Student: The target is bacterial stage II sporulation protein E (SpoIIE).

Target sequence: MDMNLATGLEHASLVRPCSGEYVSGDAVVSRDLEQGLFVAIVDVLGHGPEAHELTHIIEAYLGRYGSADVHGVMTRLHQHLRGTRGAAVGLCSIDAESGRVDYAGIGNTVMRRFGETETRLVSHDGVLGHNMRTPHPQTLQLAHGDMLVLYTDGVSDRFTAQDYPGVLRHPPSEVAKNIVQRFGKSHDDAACIAVRYHA

Starting minibinder: SEAERELDGYAARFRRLYGGNKDPDVQKLLRALDDRDYEAVAATAFKLNTHPPPDADEEMHHLLVKFYALARKIVAEQRRQ

Co-folded model of the target and the binder:
Amino acid sequence: MDMNLATGLEHASLVRPCSGEYVSGDAVVSRDLEQGLFVAIVDVLGHGPEAHELTHIIEAYLGRYGSADVHGVMTRLHQHLRGTRGAAVGLCSIDAESGRVDYAGIGNTVMRRFGETETRLVSHDGVLGHNMRTPHPQTLQLAHGDMLVLYTDGVSDRFTAQDYPGVLRHPPSEVAKNIVQRFGKSHDDAACIAVRYHA
Amino acid sequence: SEAERELDGYAARFRRLYGGNKDPDVQKLLRALDDRDYEAVAATAFKLNTHPPPDADEEMHHLLVKFYALARKIVAEQRRQ
Repeated sequence: MDMNLATGLEHASLVRPCSGEYVSGDAVVSRDLEQGLFVAIVDVLGHGPEAHELTHIIEAYLGRYGSADVHGVMTRLHQHLRGTRGAAVGLCSIDAESGRVDYAGIGNTVMRRFGETETRLVSHDGVLGHNMRTPHPQTLQLAHGDMLVLYTDGVSDRFTAQDYPGVLRHPPSEVAKNIVQRFGKSHDDAACIAVRYHA
Repeated sequence: SEAERELDGYAARFRRLYGGNKDPDVQKLLRALDDRDYEAVAATAFKLNTHPPPDADEEMHHLLVKFYALARKIVAEQRRQ
């Protein structure tokens, strides 16, 4: 779990393998940016050791080259993954000063904002490394105290803040843990990133 | 095979760009490519992808992923025989 209060972006994550596996085909990445935070959620196609190997390759790439230009990063990652089994990928950059969020998603990753209202952004269809249409630009605005959450399809998308009212009150480490524990599917890898914005 | 021919093209480009790189794993990869030791190519490319030399650029990462993917494909093809 990572916590970085220096940027006003407190964050944490959890990765859980599916039942019966010791390794996951899901991965999470965070990278400090000069004026914000880059985070990514990754769901490599398939399960087991080969899928897990590809998560490490993607983690290393995104940890090195993740940036505020999420659409450019997605396009370059797509080219780098050609010939591999492919992945669903959600990329997010957060500007710490303004609270602006940019999101690009391919496959089945989800991003949600919890605050006075709830916002949900979803991925475009495709498999990174195989077929990707140019994603539509997607943005949202964070207010002080908002909780931004990203997850793979191993987490059920059918919950609301009413199902977990602590989503706004708990620290990001507890939020990521509770979302996976309460809404995770036992038959799938699951991963969640939670980011609290302090304006 | 087509995978081997494609890998040879990437190997030529990698040697041109990084043949002088002094990192021991880069040199190990070059030797594995020359020897057509595809298991060593896959393993070394994986290591370089996850623990790159400090001077690795985006083009190196691009080629390392190609080596990894193609070498694993070639090994899988060889094992089916």

Tutor: All structures and binding effects here are computed estimates that await experimental confirmation.

Student: What do the binder mutations E58→A and K66→L do?

Tutor: This mutant is predicted to bind far worse than the starting design, our template. In binder helix 4, E58 forms a salt bridge with target R76 and contacts target Y65, while K66 hydrogen-bonds to the backbone of target R82. Nonpolar side chains cannot make such bonds, but the mutant has no reliable pose, and neither mutation can be singled out.

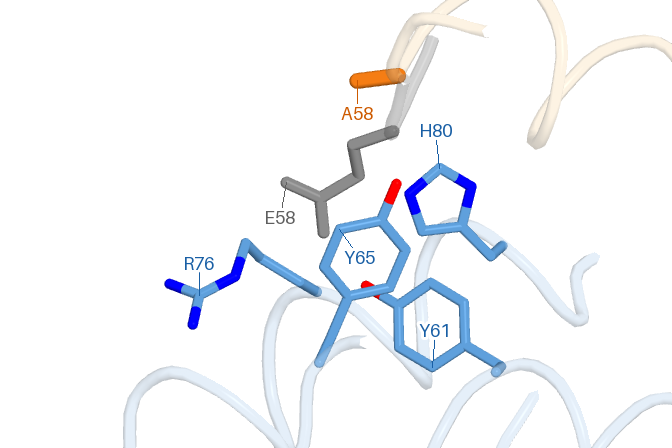
E58→A near target Y61, Y65, R76 and H80, with the old side chain gray, the new one orange and target residues blue. Throughout, dashed lines are the polar contacts of just the one model drawn; the text goes by what most predictions agree on, which may be fewer bonds.

Student: How about Y68→L?

Tutor: It is expected to hurt badly. Y68, in helix 4, hydrogen-bonds to target E53 and rests against target I57. The mutant's placement is uncertain, but leucine lacks both the ring and the hydrogen-bond donor.

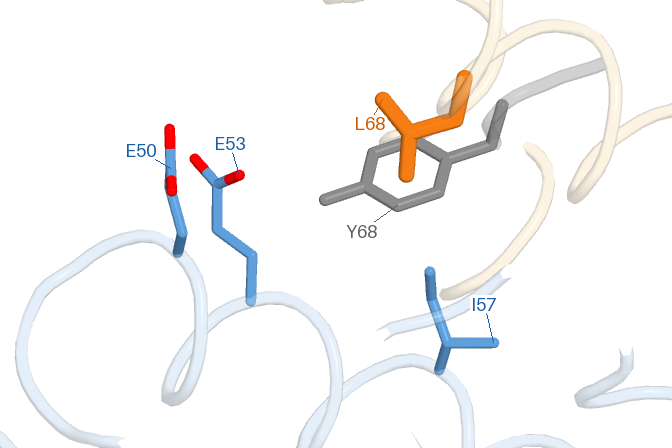
Y68→L near target E50, E53 and I57.

Student: And A56→L with R72→S?

Tutor: The pair is predicted to bind more weakly. A56, in the loop before helix 4, bonds through its backbone to target R64, and R72, in helix 4, forms salt bridges with target E50 and E53. No dependable pose emerges, so crowding in the loop and lost charge pairing are only possibilities.

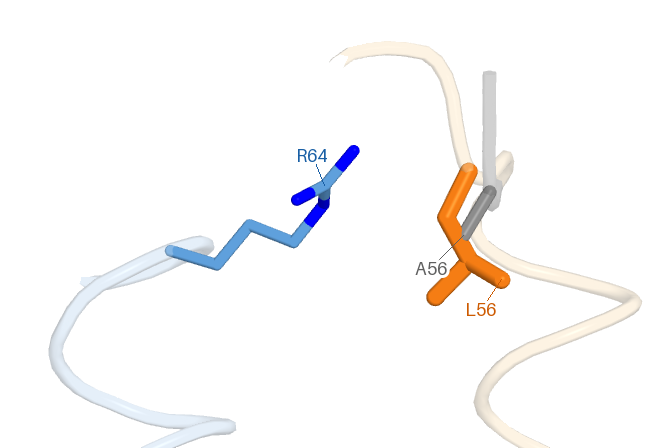
A56→L near target R64.

Student: What happens with D57→V?

Tutor: It is predicted to destabilize the complex greatly. D57 makes a backbone hydrogen bond to target Y65, and the mutant cannot be placed with confidence. Perhaps branched, nonpolar valine disfavors the shape this loop needs.

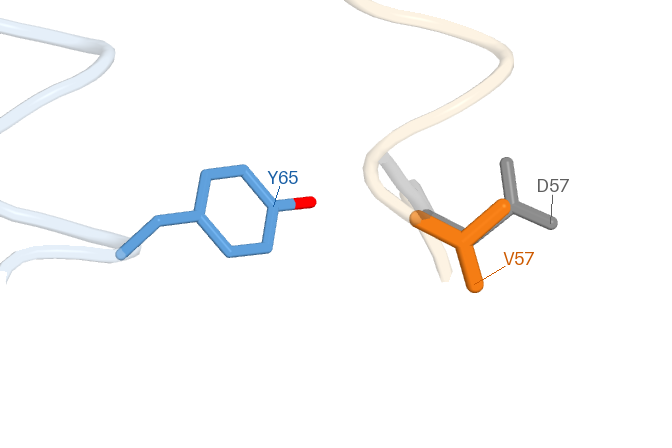
D57→V laid onto the template's pose, near target Y65.

Student: What about Y68→Q with A69→S?

Tutor: This is expected to be a much weaker binder. Glutamine removes the ring lying against target I57, while serine replaces a neighbor that only grazes target G83 and T84. Losing the ring may matter, as with leucine, but there is no trustworthy pose to check.

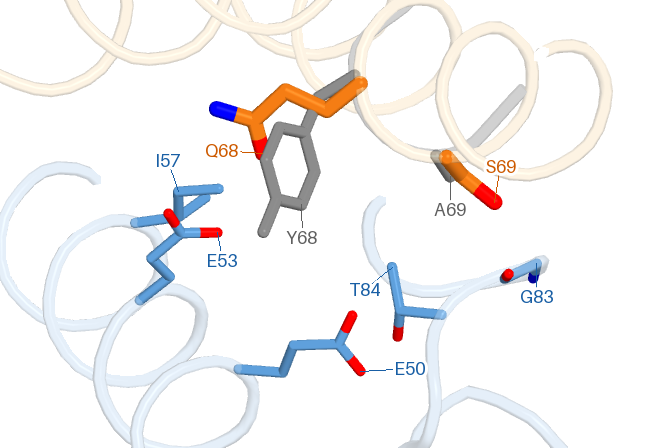
Y68→Q and A69→S laid onto the template's pose, near target E53, I57, G83 and T84.

Student: How do P54→D and K73→R fare?

Tutor: Together they are predicted to bind far better, and this mutant becomes the template. In the loop, D54 keeps proline's backbone bond to target R64, while position 73, in helix 4, has no steady contact before or after. Binder P52 now leans on R64 and binder E58 gains a hydrogen bond to target H80, though some other contacts disappear. Aspartate's negative charge may suit R64, but neither mutation is tested alone.

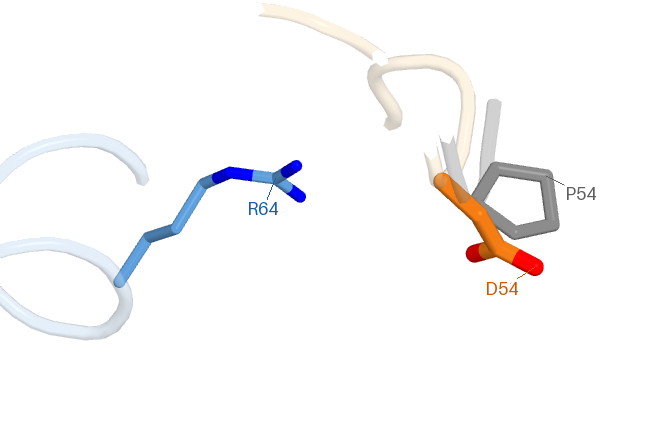
P54→D near target R64.

Student: What does Y68→K do?

Tutor: It is predicted to bind far more weakly. Lysine could in principle pair with target E53, yet no convincing pose results. A flexible chain probably cannot replace tyrosine's ring against target I57.

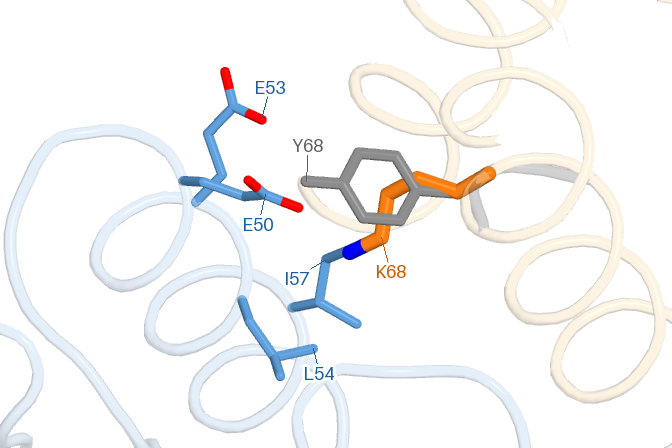
Y68→K laid onto the template's pose, near target E50, E53, L54 and I57.

Student: And F46→V with E58→H?

Tutor: They are expected to hurt considerably. In helix 3, the smaller V46 still touches target H56 and I57 but no longer reaches E53. Binder H58 keeps contact with target Y65 but loses glutamate's salt bridge to R76 and hydrogen bonds to Y61 and H80. Either mutation could be responsible.

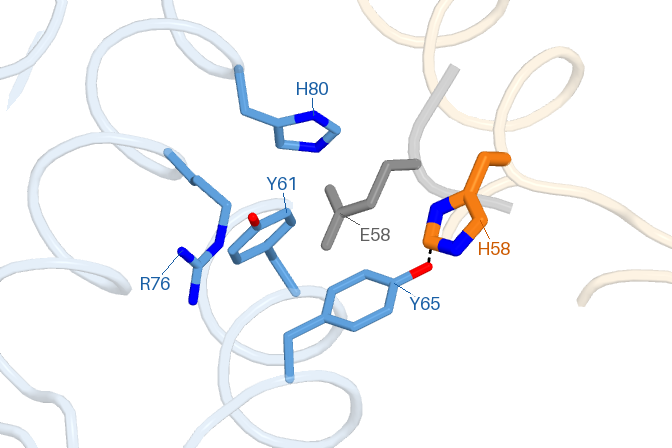
E58→H near target Y61, Y65, R76 and H80.

Student: What about D57→W?

Tutor: Much worse binding is predicted. Both residues merely brush target Y65, but with tryptophan, binder D54 and A56 lose their backbone bonds to target R64. As with valine, a hydrophobic replacement may unsettle the loop.

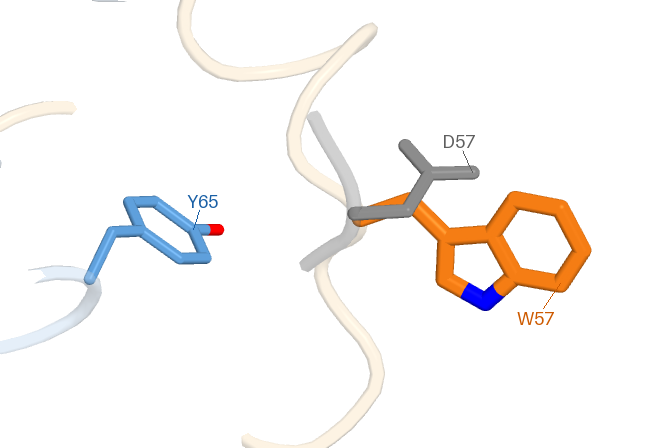
D57→W near target Y65.

Student: How does T50→F fare?

Tutor: It is predicted to destabilize the complex severely. T50, in helix 3, sits against target H56 and I57. Phenylalanine may be too large for that space, though the mutant's own contacts are unresolved.

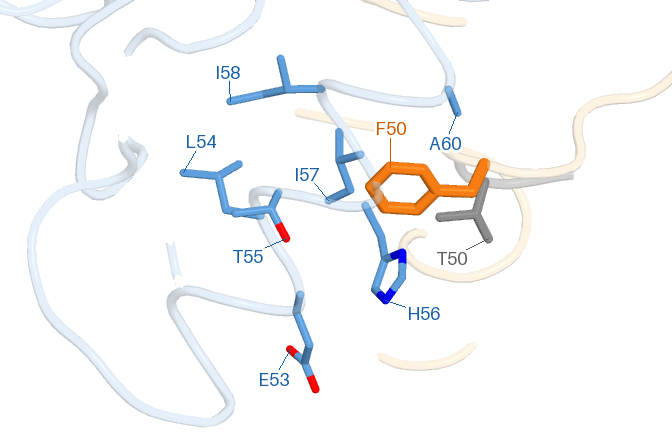
T50→F laid onto the template's pose, near target E53, H56, I57 and A60.

Student: And D54→Y with E58→K?

Tutor: That mutant is expected to be a far weaker binder. It removes negative charge near target R64 and puts positive charge where E58 pairs with target R76. Repulsion is plausible, but no reliable pose supports it, and the two effects cannot be separated.

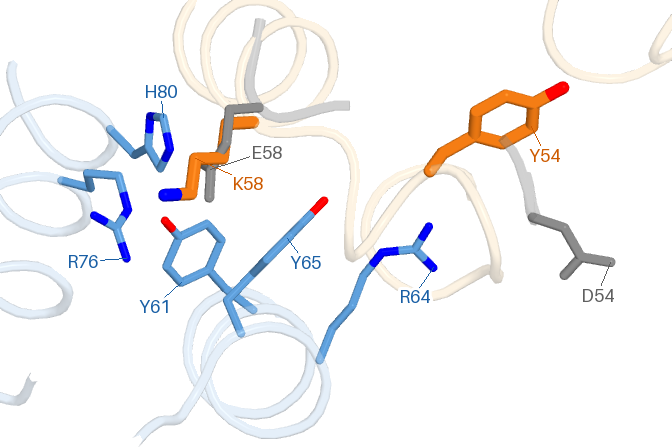
D54→Y and E58→K laid onto the template's pose, near target Y61, R64, Y65, R76 and H80.

Student: What does A56→V do?

Tutor: It is expected to hurt a great deal. Valine presses against target R64 in place of alanine's backbone bond. Binder P52 also loses its contact with R64, and binder E58 its packing against target Y61. The loop seems to have little room here.

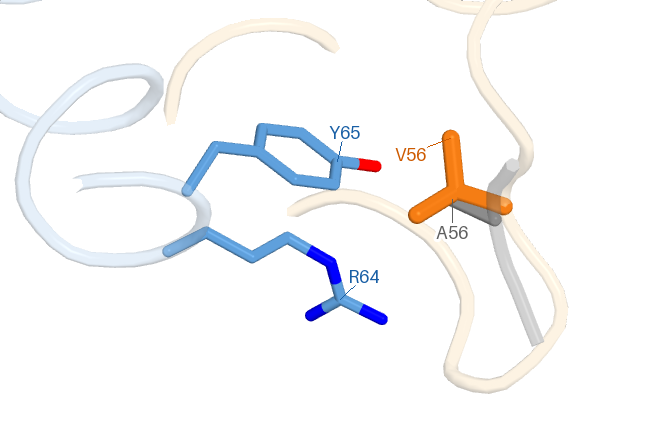
A56→V near target R64 and Y65.

Student: How about Y68→W?

Tutor: It is predicted to bind much more tightly, and becomes the template. Tryptophan keeps the hydrogen bond to target E53 and the contact with I57, and adds packing against target E50, E53 and L54. Its broader ring system probably covers more of this helix while its NH still donates a hydrogen bond, a combination that leucine, glutamine and lysine lack.

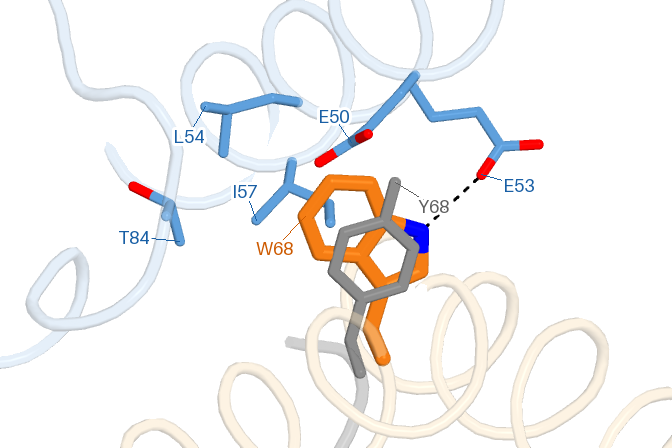
Y68→W near target E50, E53, L54, I57 and T84.

Student: What about N49→Q with A56→S?

Tutor: These are predicted to destabilize the complex markedly. In helix 3, Q49 touches target I57 just as asparagine does, and S56, like alanine in this template, only skims target R64. However, binder P53 and D54 lose their backbone bonds to R64. That suggests a shifted loop, without showing which mutation shifts it.

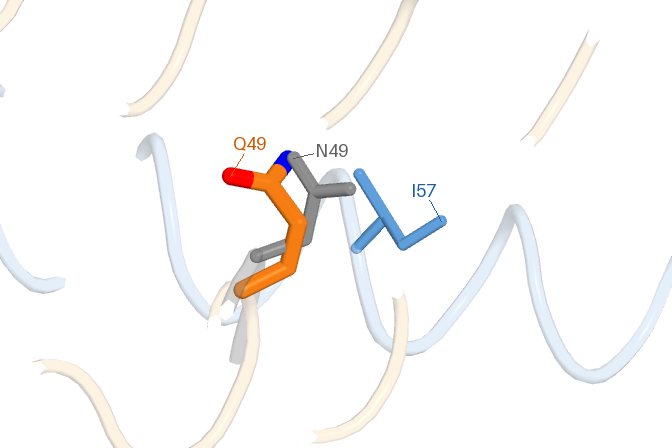
N49→Q near target I57.

Student: And R73→Q?

Tutor: Predicted binding is essentially unchanged, so the template keeps R73. Arginine only grazes target G83, and glutamine makes no lasting contact, so this charge appears to contribute little.

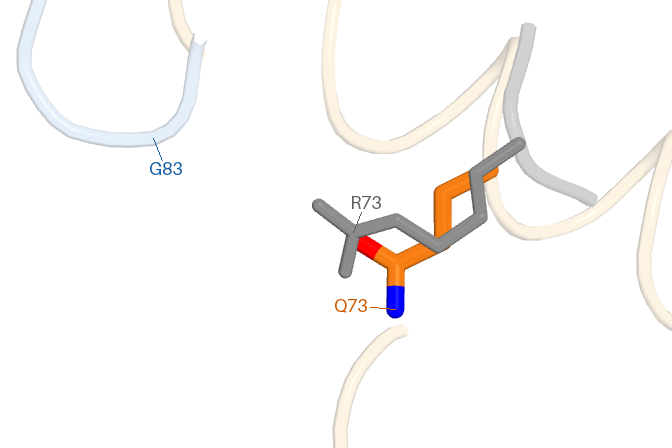
R73→Q near target G83.

Student: What happens with H61→M and W68→H?

Tutor: The mutant is predicted to bind far worse. In helix 4, H61 lies against target Y61 and Y65 and hydrogen-bonds to the latter, whereas methionine just brushes target H80. Binder H68 retains the bond to target E53 and contact with I57, but loses tryptophan's wider packing. Both losses may count.

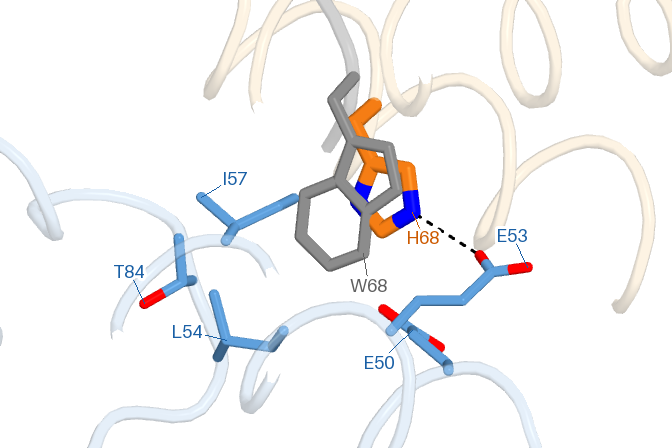
W68→H near target E50, E53, L54, I57 and T84.

Student: How do E58→Y and V65→S fare?

Tutor: A much weaker binder is expected. Y58 touches target Y65 and hydrogen-bonds to R76, but gives up the salt bridge and the bonds to target Y61 and H80. In helix 4, S65 keeps valine's contact with H80 and adds a bond to its backbone. More contacts appear nearby, but they may not make up for losing glutamate's charge or valine's nonpolar surface.

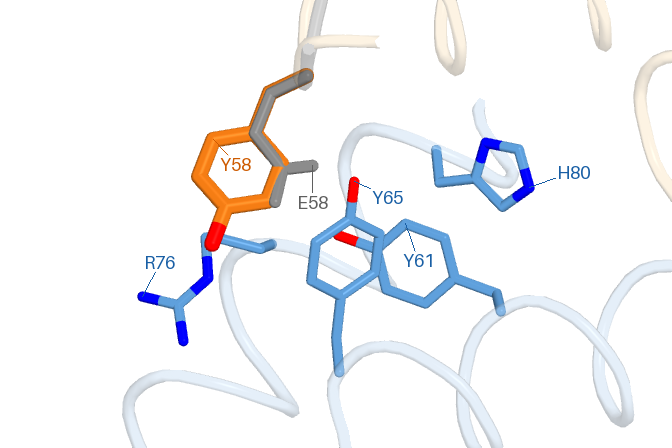
E58→Y near target Y61, Y65, R76 and H80.

Student: What about N49→L with R72→Y?

Tutor: The pair is predicted to bind better, and both mutations are kept. L49 preserves asparagine's contact with target I57, offering it a nonpolar partner. Y72 gives up arginine's salt bridge to target E53 and lies against both E50 and E53, while binder H61 loses its contacts with target Y65. Better packing may outweigh the lost bonds, though neither mutation can take the credit alone.

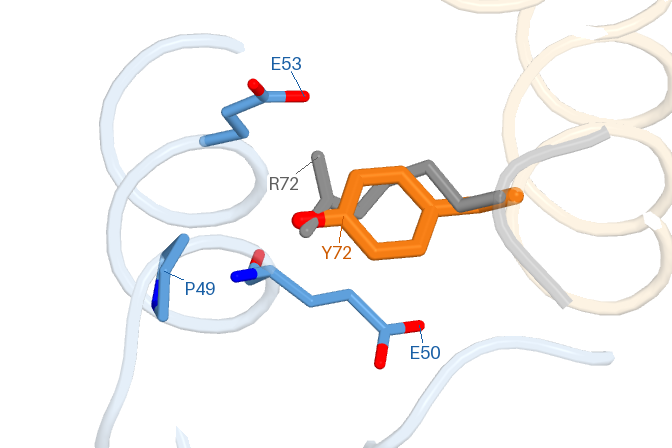
R72→Y near target P49, E50 and E53.

Student: Which design is best overall?

Tutor: The one carrying N49→L, P54→D, Y68→W, R72→Y and K73→R, which is predicted to bind far better than the start and has a confidently modelled interface.

Its sequence: SEAERELDGYAARFRRLYGGNKDPDVQKLLRALDDRDYEAVAATAFKLLTHPPDDADEEMHHLLVKFWALAYRIVAEQRRQ

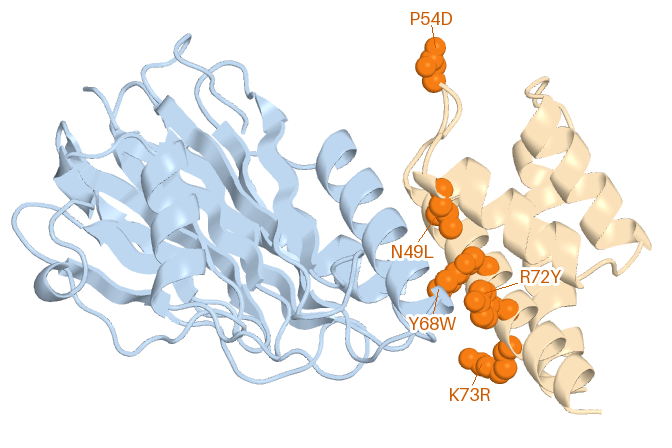
The whole final complex, with the target pale blue, the binder pale orange and side chains that differ from the start as orange spheres.

Student: So what does this target want from a binder?

Tutor: Along the target helix bearing E50, E53, L54, H56 and I57, the predictions favor broad packing. The clearest case is binder W68, a large aromatic that also donates a hydrogen bond. Aromatic F46 and Y72, nonpolar L49 and compact T50 complete that patch, although the evidence at 46, 49 and 72 comes from paired mutations.

They also favor glutamate at binder position 58, facing target R76, Y61 and H80. Every mutant replacing it is expected to bind far worse, though each carries a second mutation. Nearby, binder H61 and H62 meet target H80, and K66 bonds to the backbone of target R82. The binder loop holds target R64 through backbone bonds, and fares best with acidic D54, small A56 and D57 in place.

The predictions argue against smaller or nonaromatic residues at 68, a bulky ring at 50, losing the negative charge at 58, and larger hydrophobic side chains at 56 or 57.